# Shaping a minibinder for a DUF2268 protein

We start with an 81-residue helical minibinder that rests its first two helices against a DUF2268 domain-containing protein from Pseudomonadaceae.

Target: MQYLQLDCPQLQRLLLGTLLCMSSLPTSRRAADAVGPFAIPPRLHTLIWDDYLAFQPDLASKVRGLASQHCFLTDPHAELGYNLGYAAAIAWLVYQRQHMLPKAGASLASLARIWEASYPHRGGHAEDFRRAWRSN

Starting design: SLKEVLKTLIKGYKDDNDDSPEAQKRLKNNLSDLFSLIKANGFSGEKLFEEFLKILKDSGLSDDAKEFIIEIFLIVWKALQ

The predicted pose of the binder on its target:
Amino acid sequence: MQYLQLDCPQLQRLLLGTLLCMSSLPTSRRAADAVGPFAIPPRLHTLIWDDYLAFQPDLASKVRGLASQHCFLTDPHAELGYNLGYAAAIAWLVYQRQHMLPKAGASLASLARIWEASYPHRGGHAEDFRRAWRSN
Amino acid sequence: SLKEVLKTLIKGYKDDNDDSPEAQKRLKNNLSDLFSLIKANGFSGEKLFEEFLKILKDSGLSDDAKEFIIEIFLIVWKALQ
């Protein structure tokens, strides 16, 4: 996470809560084609690269550097399934491209509302995020 | 949940060619990234290690593979302390 300067505590809490929540949601509450423990849909993964990172070459180079060269060339969506650092970076960009990053001192309830409003789930609620956090 | 995340990482290692340098590096990096996320949030390393051992016991991996994975876990955890 330090490689991308993602060491803000509240961002790390948001990403951890996202990981815990998405890994515990039933499949009916996630996109059917979502990939990996962050449950990122391939359409959104492609959109982040084509419509966001394509216009930020320094950031794109850093994010690409997290992925393996071999696996990324053969199946870039598969990287979301077995490269936790890369998947976390893409999950961060889900929030960043929407300008939904947490402020310093954000409460767990505020982080849960950010997840509910901006992360790809199907009928998820802020309480799902809070419950996932408390269960760990 | 942390348990489901650990299951996913161990399953990924098992599904790879599990003695390959690539599979070992991937598991090491994944555990390092996971521990970096949990370190600042007060999660117990001992509780996490106990859950990790339970998942390994049920994994179907060889005893040699399990011992190696335990070593990786401990090395990565120690390096992040």
């Amino acid at each position: 996470m330090q490689y991308l300067q993602l060491d803000c505590p509240q961002l790390q809490r948001l990403l951890l809560g996202t990981l815990l929540c998405m890994s515990s949601l039933p499949t009916s509450r996630r996109a059917a084609d979502a990939v990996g423990p962050f449950a990122i849909p391939p359409r959104l993964h492609t959109l982040i690269w084509d419509d966001y990172l394509a216009f930020q070459p320094d950031l794109a180079s850093k994010v690409r550097g997290l992925a393996s060269q071999h696996c990324f060339l053969t199946d870039p969506h598969a990287e979301l399934g077995y490269n936790l650092g890369y998947a976390a970076a893409i999950a961060w960009l889900v929030y960043q491209r929407q300008h939904m990053l947490p402020k310093a001192g954000a409460s767990l309830a505020s982080l849960a509302r950010i997840w509910e409003a901006s992360y790809p789930h199907r009928g998820g609620h802020a309480e799902d995020f809070r419950r996932a956090w408390r269960s760990n | 949940s942390l348990k489901e995340v650990l299951k996913t990482l161990i399953k990924g290692y098992k599904d790879d060619n599990d003695d390959s340098p690539e599979a070992q590096k991937r598991l090491k990096n994944n555990l390092s990234d996971l521990f970096s996320l949990i370190k600042a949030n007060g999660f117990s390393g001992e509780k996490l290690f106990e859950e990790f051992l339970k998942i390994l016991k049920d994994s179907g991996l060889s005893d040699d593979a399990k011992e190696f994975i335990i070593e990786i876990f401990l090395i990565v955890w120690k390096a992040l302390q």

Binder residues L2, V5, I38 and F43 cover a greasy patch formed by target L16, L19 and L20, while binder N30 hydrogen-bonds to the backbone of target Y82 and L84. All structures and binding effects here are computed, so treat them as plausible guesses rather than measurements.

Each variant is compared with the parent sequence, the best design so far. Residues belong to the binder unless marked as the target's.

## R26H/A40E/N41D

On helix 2, R26 touches target Y82, A40 grazes target Q12, and N41 meets target L16 and W133. Do these swaps strengthen predicted binding?

Result: No, it roughly matches the parent sequence, which stays. D41 forms a salt bridge with target R13 but leaves target L16, and H26 loses contact. Gains and losses may cancel.

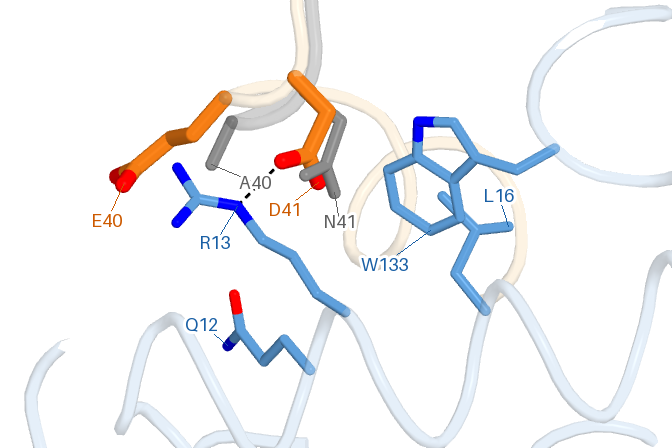
N41D and A40E near target Q12, R13, L16 and W133, with old side chains gray, new ones orange and target residues blue. Each close-up shows one of several predicted models, with close polar atoms joined by dashes; the discussion ignores those that don't recur across predictions.

## N30K/L37Y/N41V

N30 holds the target backbone, L37 skims the leucine patch, and N41 lies against target W133. Would ordering this variant give us a better binder?

Result: No, a far worse one is predicted, with no reliable pose. Losing N30's hydrogen bonds could be responsible, but we cannot separate the swaps.

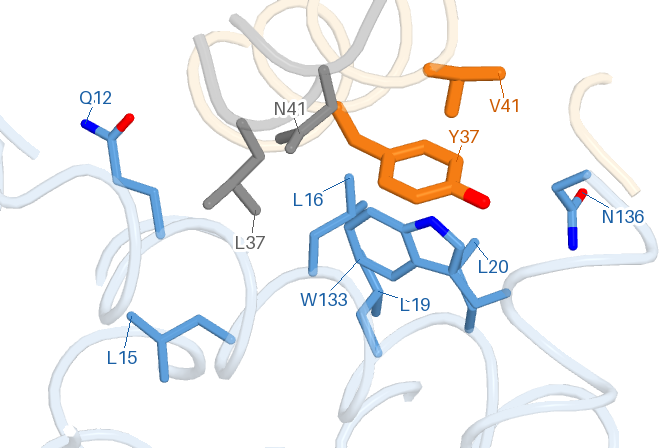
N41V and L37Y, overlaid on the parent's pose, near target Q12, L16, L19 and W133.

## D16M/R26Q/A65Q

R26 touches target Y82, while D16 (helix 1) and A65 (helix 4) have no lasting contacts. If we introduce these swaps, does binding go down?

Result: No, predicted binding goes up, and this becomes the parent sequence. M16 reaches target Y82, and Q26 touches target Y82 and N83. Methionine plausibly suits the aromatic ring better than charged aspartate.

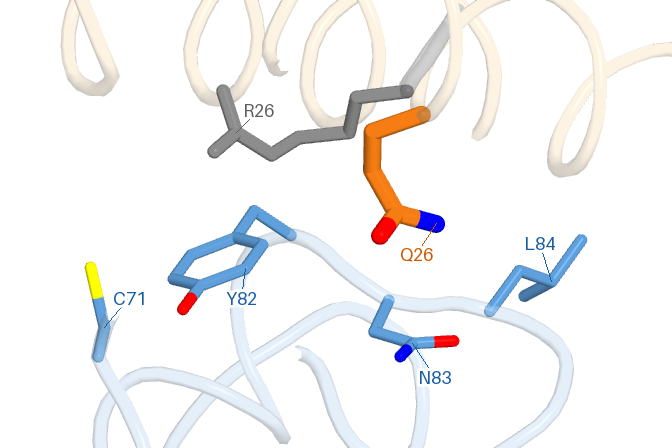
R26Q beside target Y82, N83 and L84.

## L2I/D33L/L34F/D58G

L2 contacts target L20 and N136, D33 hydrogen-bonds to target G85's backbone, and L34 brushes target L19 and L84. D58, on helix 3, makes no contact. Does this variant lose affinity?

Result: No, it gains predicted affinity and is carried forward. L33 settles against target L84, as does L9, while F34 meets target L19 and I2 retains target N136. Better burial of the target's leucines probably helps.

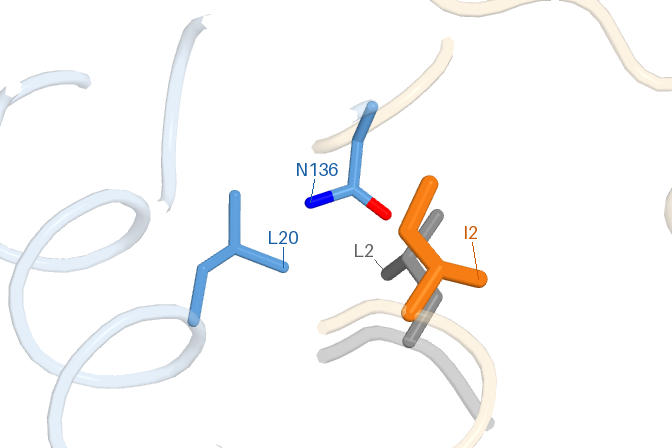
L2I beside target L20 and N136.

## T8K/N29E/I38L

T8, on helix 1, touches target P37. On helix 2, I38 touches target L16 and N29 has no partner. Do these swaps bring stronger binding?

Result: Yes, stronger binding is predicted, giving a new parent sequence. K8 adds target S23, L38 keeps target L16, and F34 gains target L20. The extra packing may outweigh K8's closeness to the similarly charged target R30.

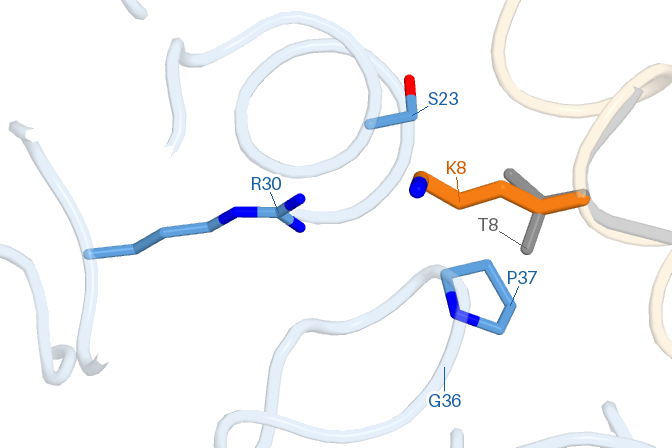
T8K near target S23, R30 and P37.

## L9I/Q26R/L33D/K54E

L9 and L33 share target L84, with L33 also touching target M1. Q26 hydrogen-bonds to target N83, and K54 makes no contact. Would this be a better binder to order?

Result: No, the prediction is far worse. R26 keeps the hydrogen bond, but I9 and D33 only graze target L84, and V5 and F34 lose target L20. Weakened hydrophobic packing is the likely cost.

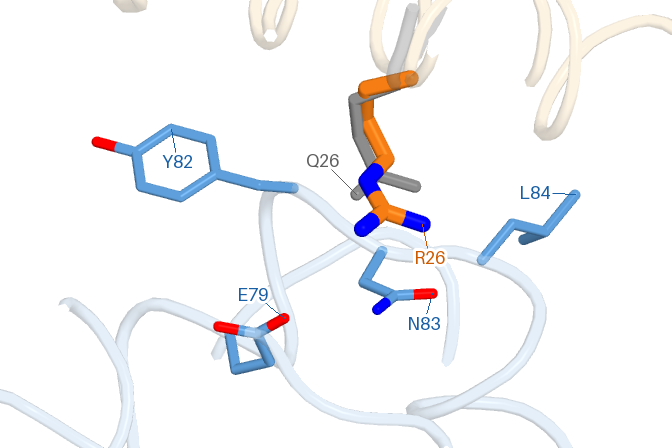
Q26R near target E79, Y82 and N83.

## F49K/E50K/E67K

These positions, on helices 3 and 4, have no regular target partners. If we make them all lysine, does binding drop?

Result: No, predicted binding holds about steady, and we keep the parent sequence. Although L33 loses target M1, the lysines stay off the interface, which probably explains the tolerance.

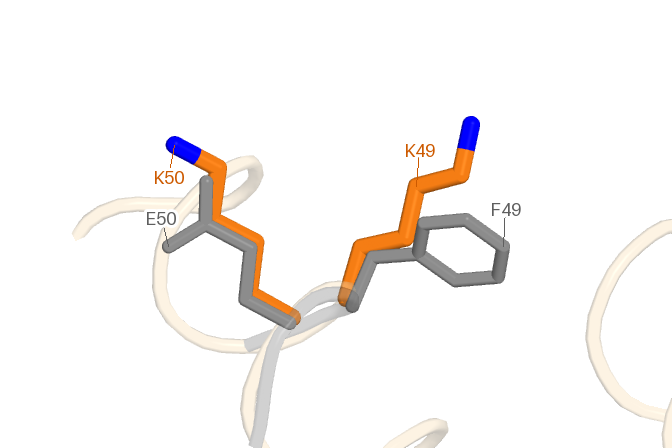
F49K and E50K, with no target residue close enough to draw.

## S1V/I2H/L9V/F34M

S1's backbone hydrogen-bonds to target L20, S23 and S24, and I2's to target N136. L9 touches target L84, and F34 covers target L19 and L20. Does this variant lose affinity?

Result: Yes, much predicted affinity is lost. V1 finds new packing and H2 bonds to target N136, but those backbone bonds disappear. V9 and M34 merely brush target L84, suggesting poorer leucine coverage too.

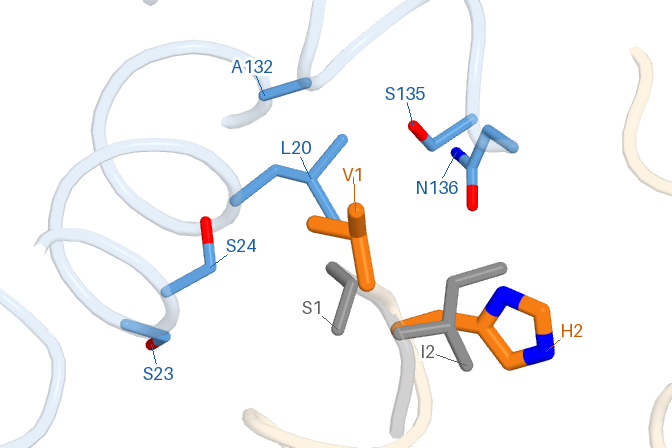
S1V and I2H near target L20, S23, S24 and N136.

## K8E/M16Y/I55V

K8 touches target S23 and P37 near target R30, M16 meets target Y82, and I55 makes no contact. Do these swaps tighten binding?

Result: No, modelled binding roughly matches the parent sequence, which stands. E8 removes the like-charge pairing but loses target S23, while Y16 adds target H70 and K47 bonds to target N136. New contacts need not mean improvement.

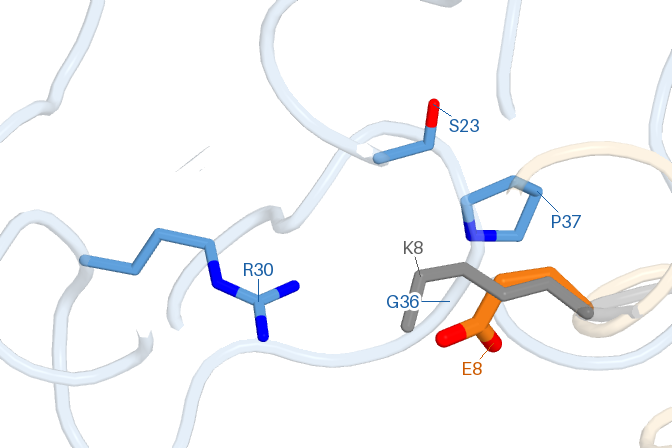
K8E near target S23, R30 and P37.

## I2T/K8Y/Q26W/F43M

I2 meets target N136, K8 target P37, and Q26 target N83. The loop residue F43 nestles among target L16, W133 and N136. Would ordering this give us a better binder?

Result: No, a much worse one is expected. Y8 and W26 find hydrogen bonds to the target backbone, but M43 trades target L16 for L20, and V5, L9 and W26 lose target L20, L84 and N83 respectively. These losses presumably dominate.

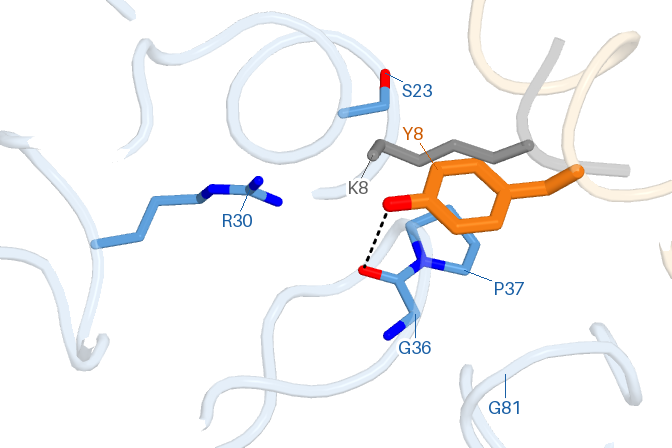
K8Y near target S23, R30, G36 and P37.

## E4D/G45L/L80A

E4, on helix 1, rests against target S23. G45 (loop) and L80 (helix 4) have no target partners. If we introduce these swaps, does binding go down?

Result: No, predicted binding rises, and this becomes the parent sequence. The shorter D4 touches target S23 and S24, while L45 and A80 stay unengaged. So small a contact change hardly explains the gain.

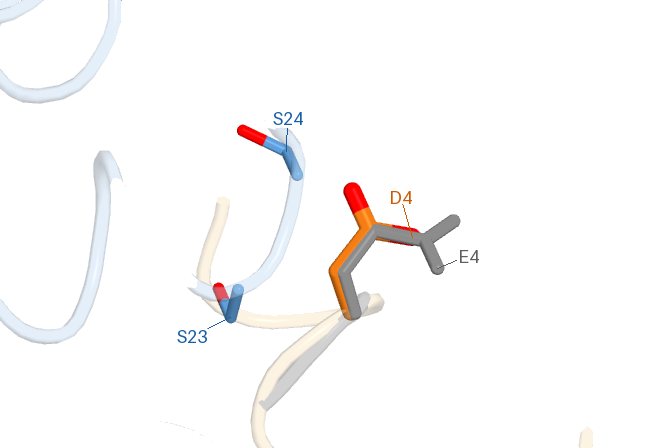
E4D beside target S23 and S24.

## K28L/A40V/L48A

A40 grazes target Q12, while K28 and L48 sit outside the interface. Does this variant lose affinity?

Result: No, predicted affinity is about preserved, and the parent sequence stays. V40 still only grazes target Q12. F34 and L37 pick up target L16 without evident benefit.

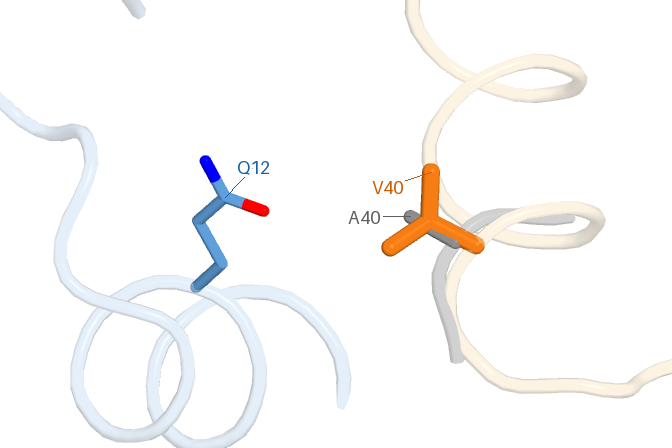
A40V beside target Q12.

## V5E/L33Q/F43H

V5 covers target L19 and L20, L33 covers target M1 and L84, and F43 touches target L16, L20, W133 and N136. Do these swaps bring stronger binding?

Result: No, predicted binding weakens sharply, and no dependable pose emerges. Polar side chains are costly to bury, so they probably suit these greasy surfaces poorly.

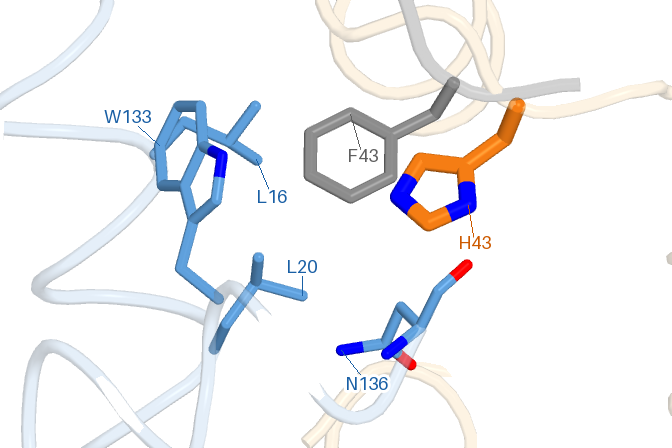
F43H, overlaid on the parent's pose, near target L16, L20, W133 and N136.

## F34M/N41D/F43Y

F34 touches target L19, N41 hydrogen-bonds to target R13, and F43 sits among target L16, L20 and W133. Would this be a better binder to order?

Result: No, it is predicted to be far worse. D41 forms a salt bridge with target R13, but M34 leaves target L19, and Y43 abandons both leucines while bonding to target W133's backbone. Since an earlier variant tolerated N41D, the phenylalanine swaps are likelier causes.

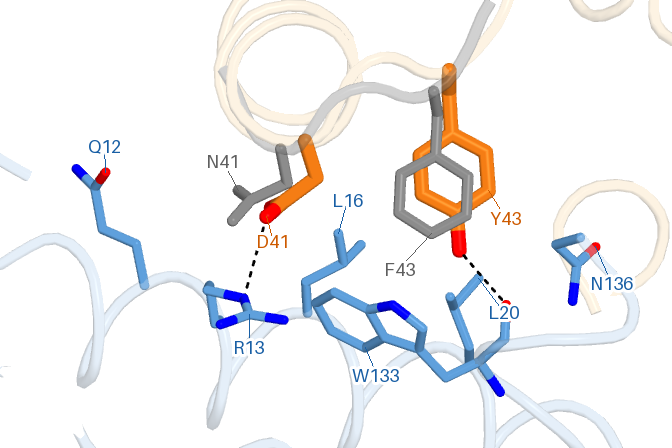
N41D and F43Y near target R13, L16, L20 and W133.

## K8V/L9T/F43L

K8 touches target S23 and P37, L9 target L84, and F43 the leucine patch. If we make these swaps, does binding go down?

Result: Yes, predicted binding drops. V8 keeps only target P37, T9 loses contact, and L43 scarcely reaches the patch. The smaller side chains apparently leave gaps.

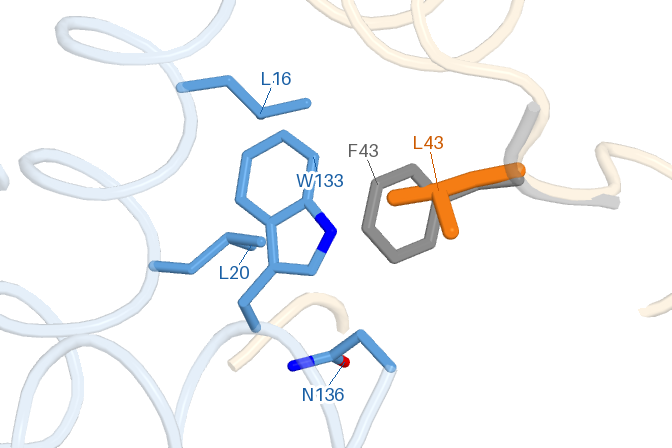
F43L near target L16, L20, W133 and N136.

## Q26E/F34R/F43M

Q26 hydrogen-bonds to target N83, while F34 and F43 cover the leucine patch. Does this variant lose affinity?

Result: Yes, the predicted loss is large, and the binder's placement becomes uncertain. Arginine facing target L19 is a plausible cause, though the other swaps may contribute.

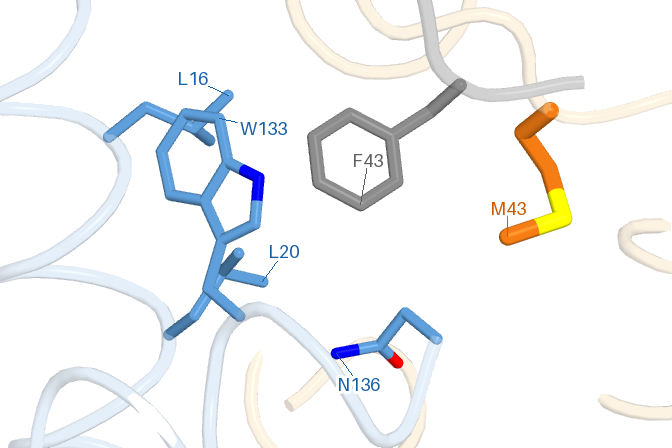
F43M, overlaid on the parent's pose, near target L16, L20, W133 and N136.

## What this target wants

The best design combines D16M/R26Q/A65Q, L2I/D33L/L34F/D58G, T8K/N29E/I38L and E4D/G45L/L80A. It has a confidently modelled interface and is predicted to bind far better than the start.

Final design: SIKDVLKKLIKGYKDMNDDSPEAQKQLKENLSLFFSLLKANGFSLEKLFEEFLKILKGSGLSDDQKEFIIEIFLIVWKAAQ

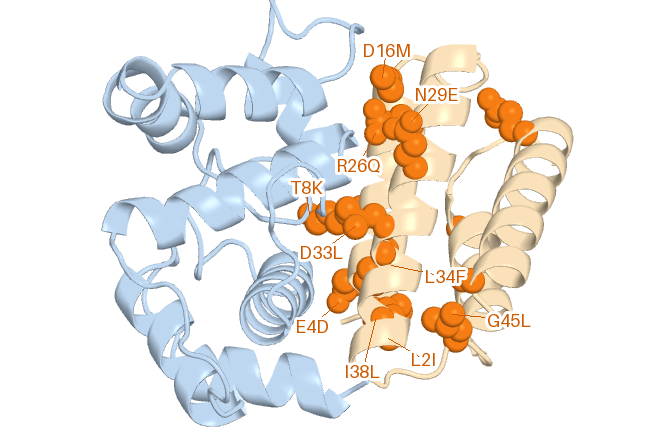
The final complex, with the target pale blue, the binder pale orange and side chains changed from the start as orange spheres.

Because swaps came in groups, lessons about single positions are inferences. The predictions favor hydrophobic coverage: V5, F34, L38 and F43 over target L16, L19 and L20, with L9 and L33 on target L84 and methionine or tyrosine at position 16 against target Y82. Around that core, they favor backbone hydrogen bonds from S1 and I2, and amide side chains that link Q26 to target N83, N30 to the target backbone, and N41 to target R13.

Several positions off the interface tolerate change. At the interface, the predictions argue against putting polar or charged residues at 5, 33 or 34, and against replacing L9, F34 or F43, even with other hydrophobic side chains.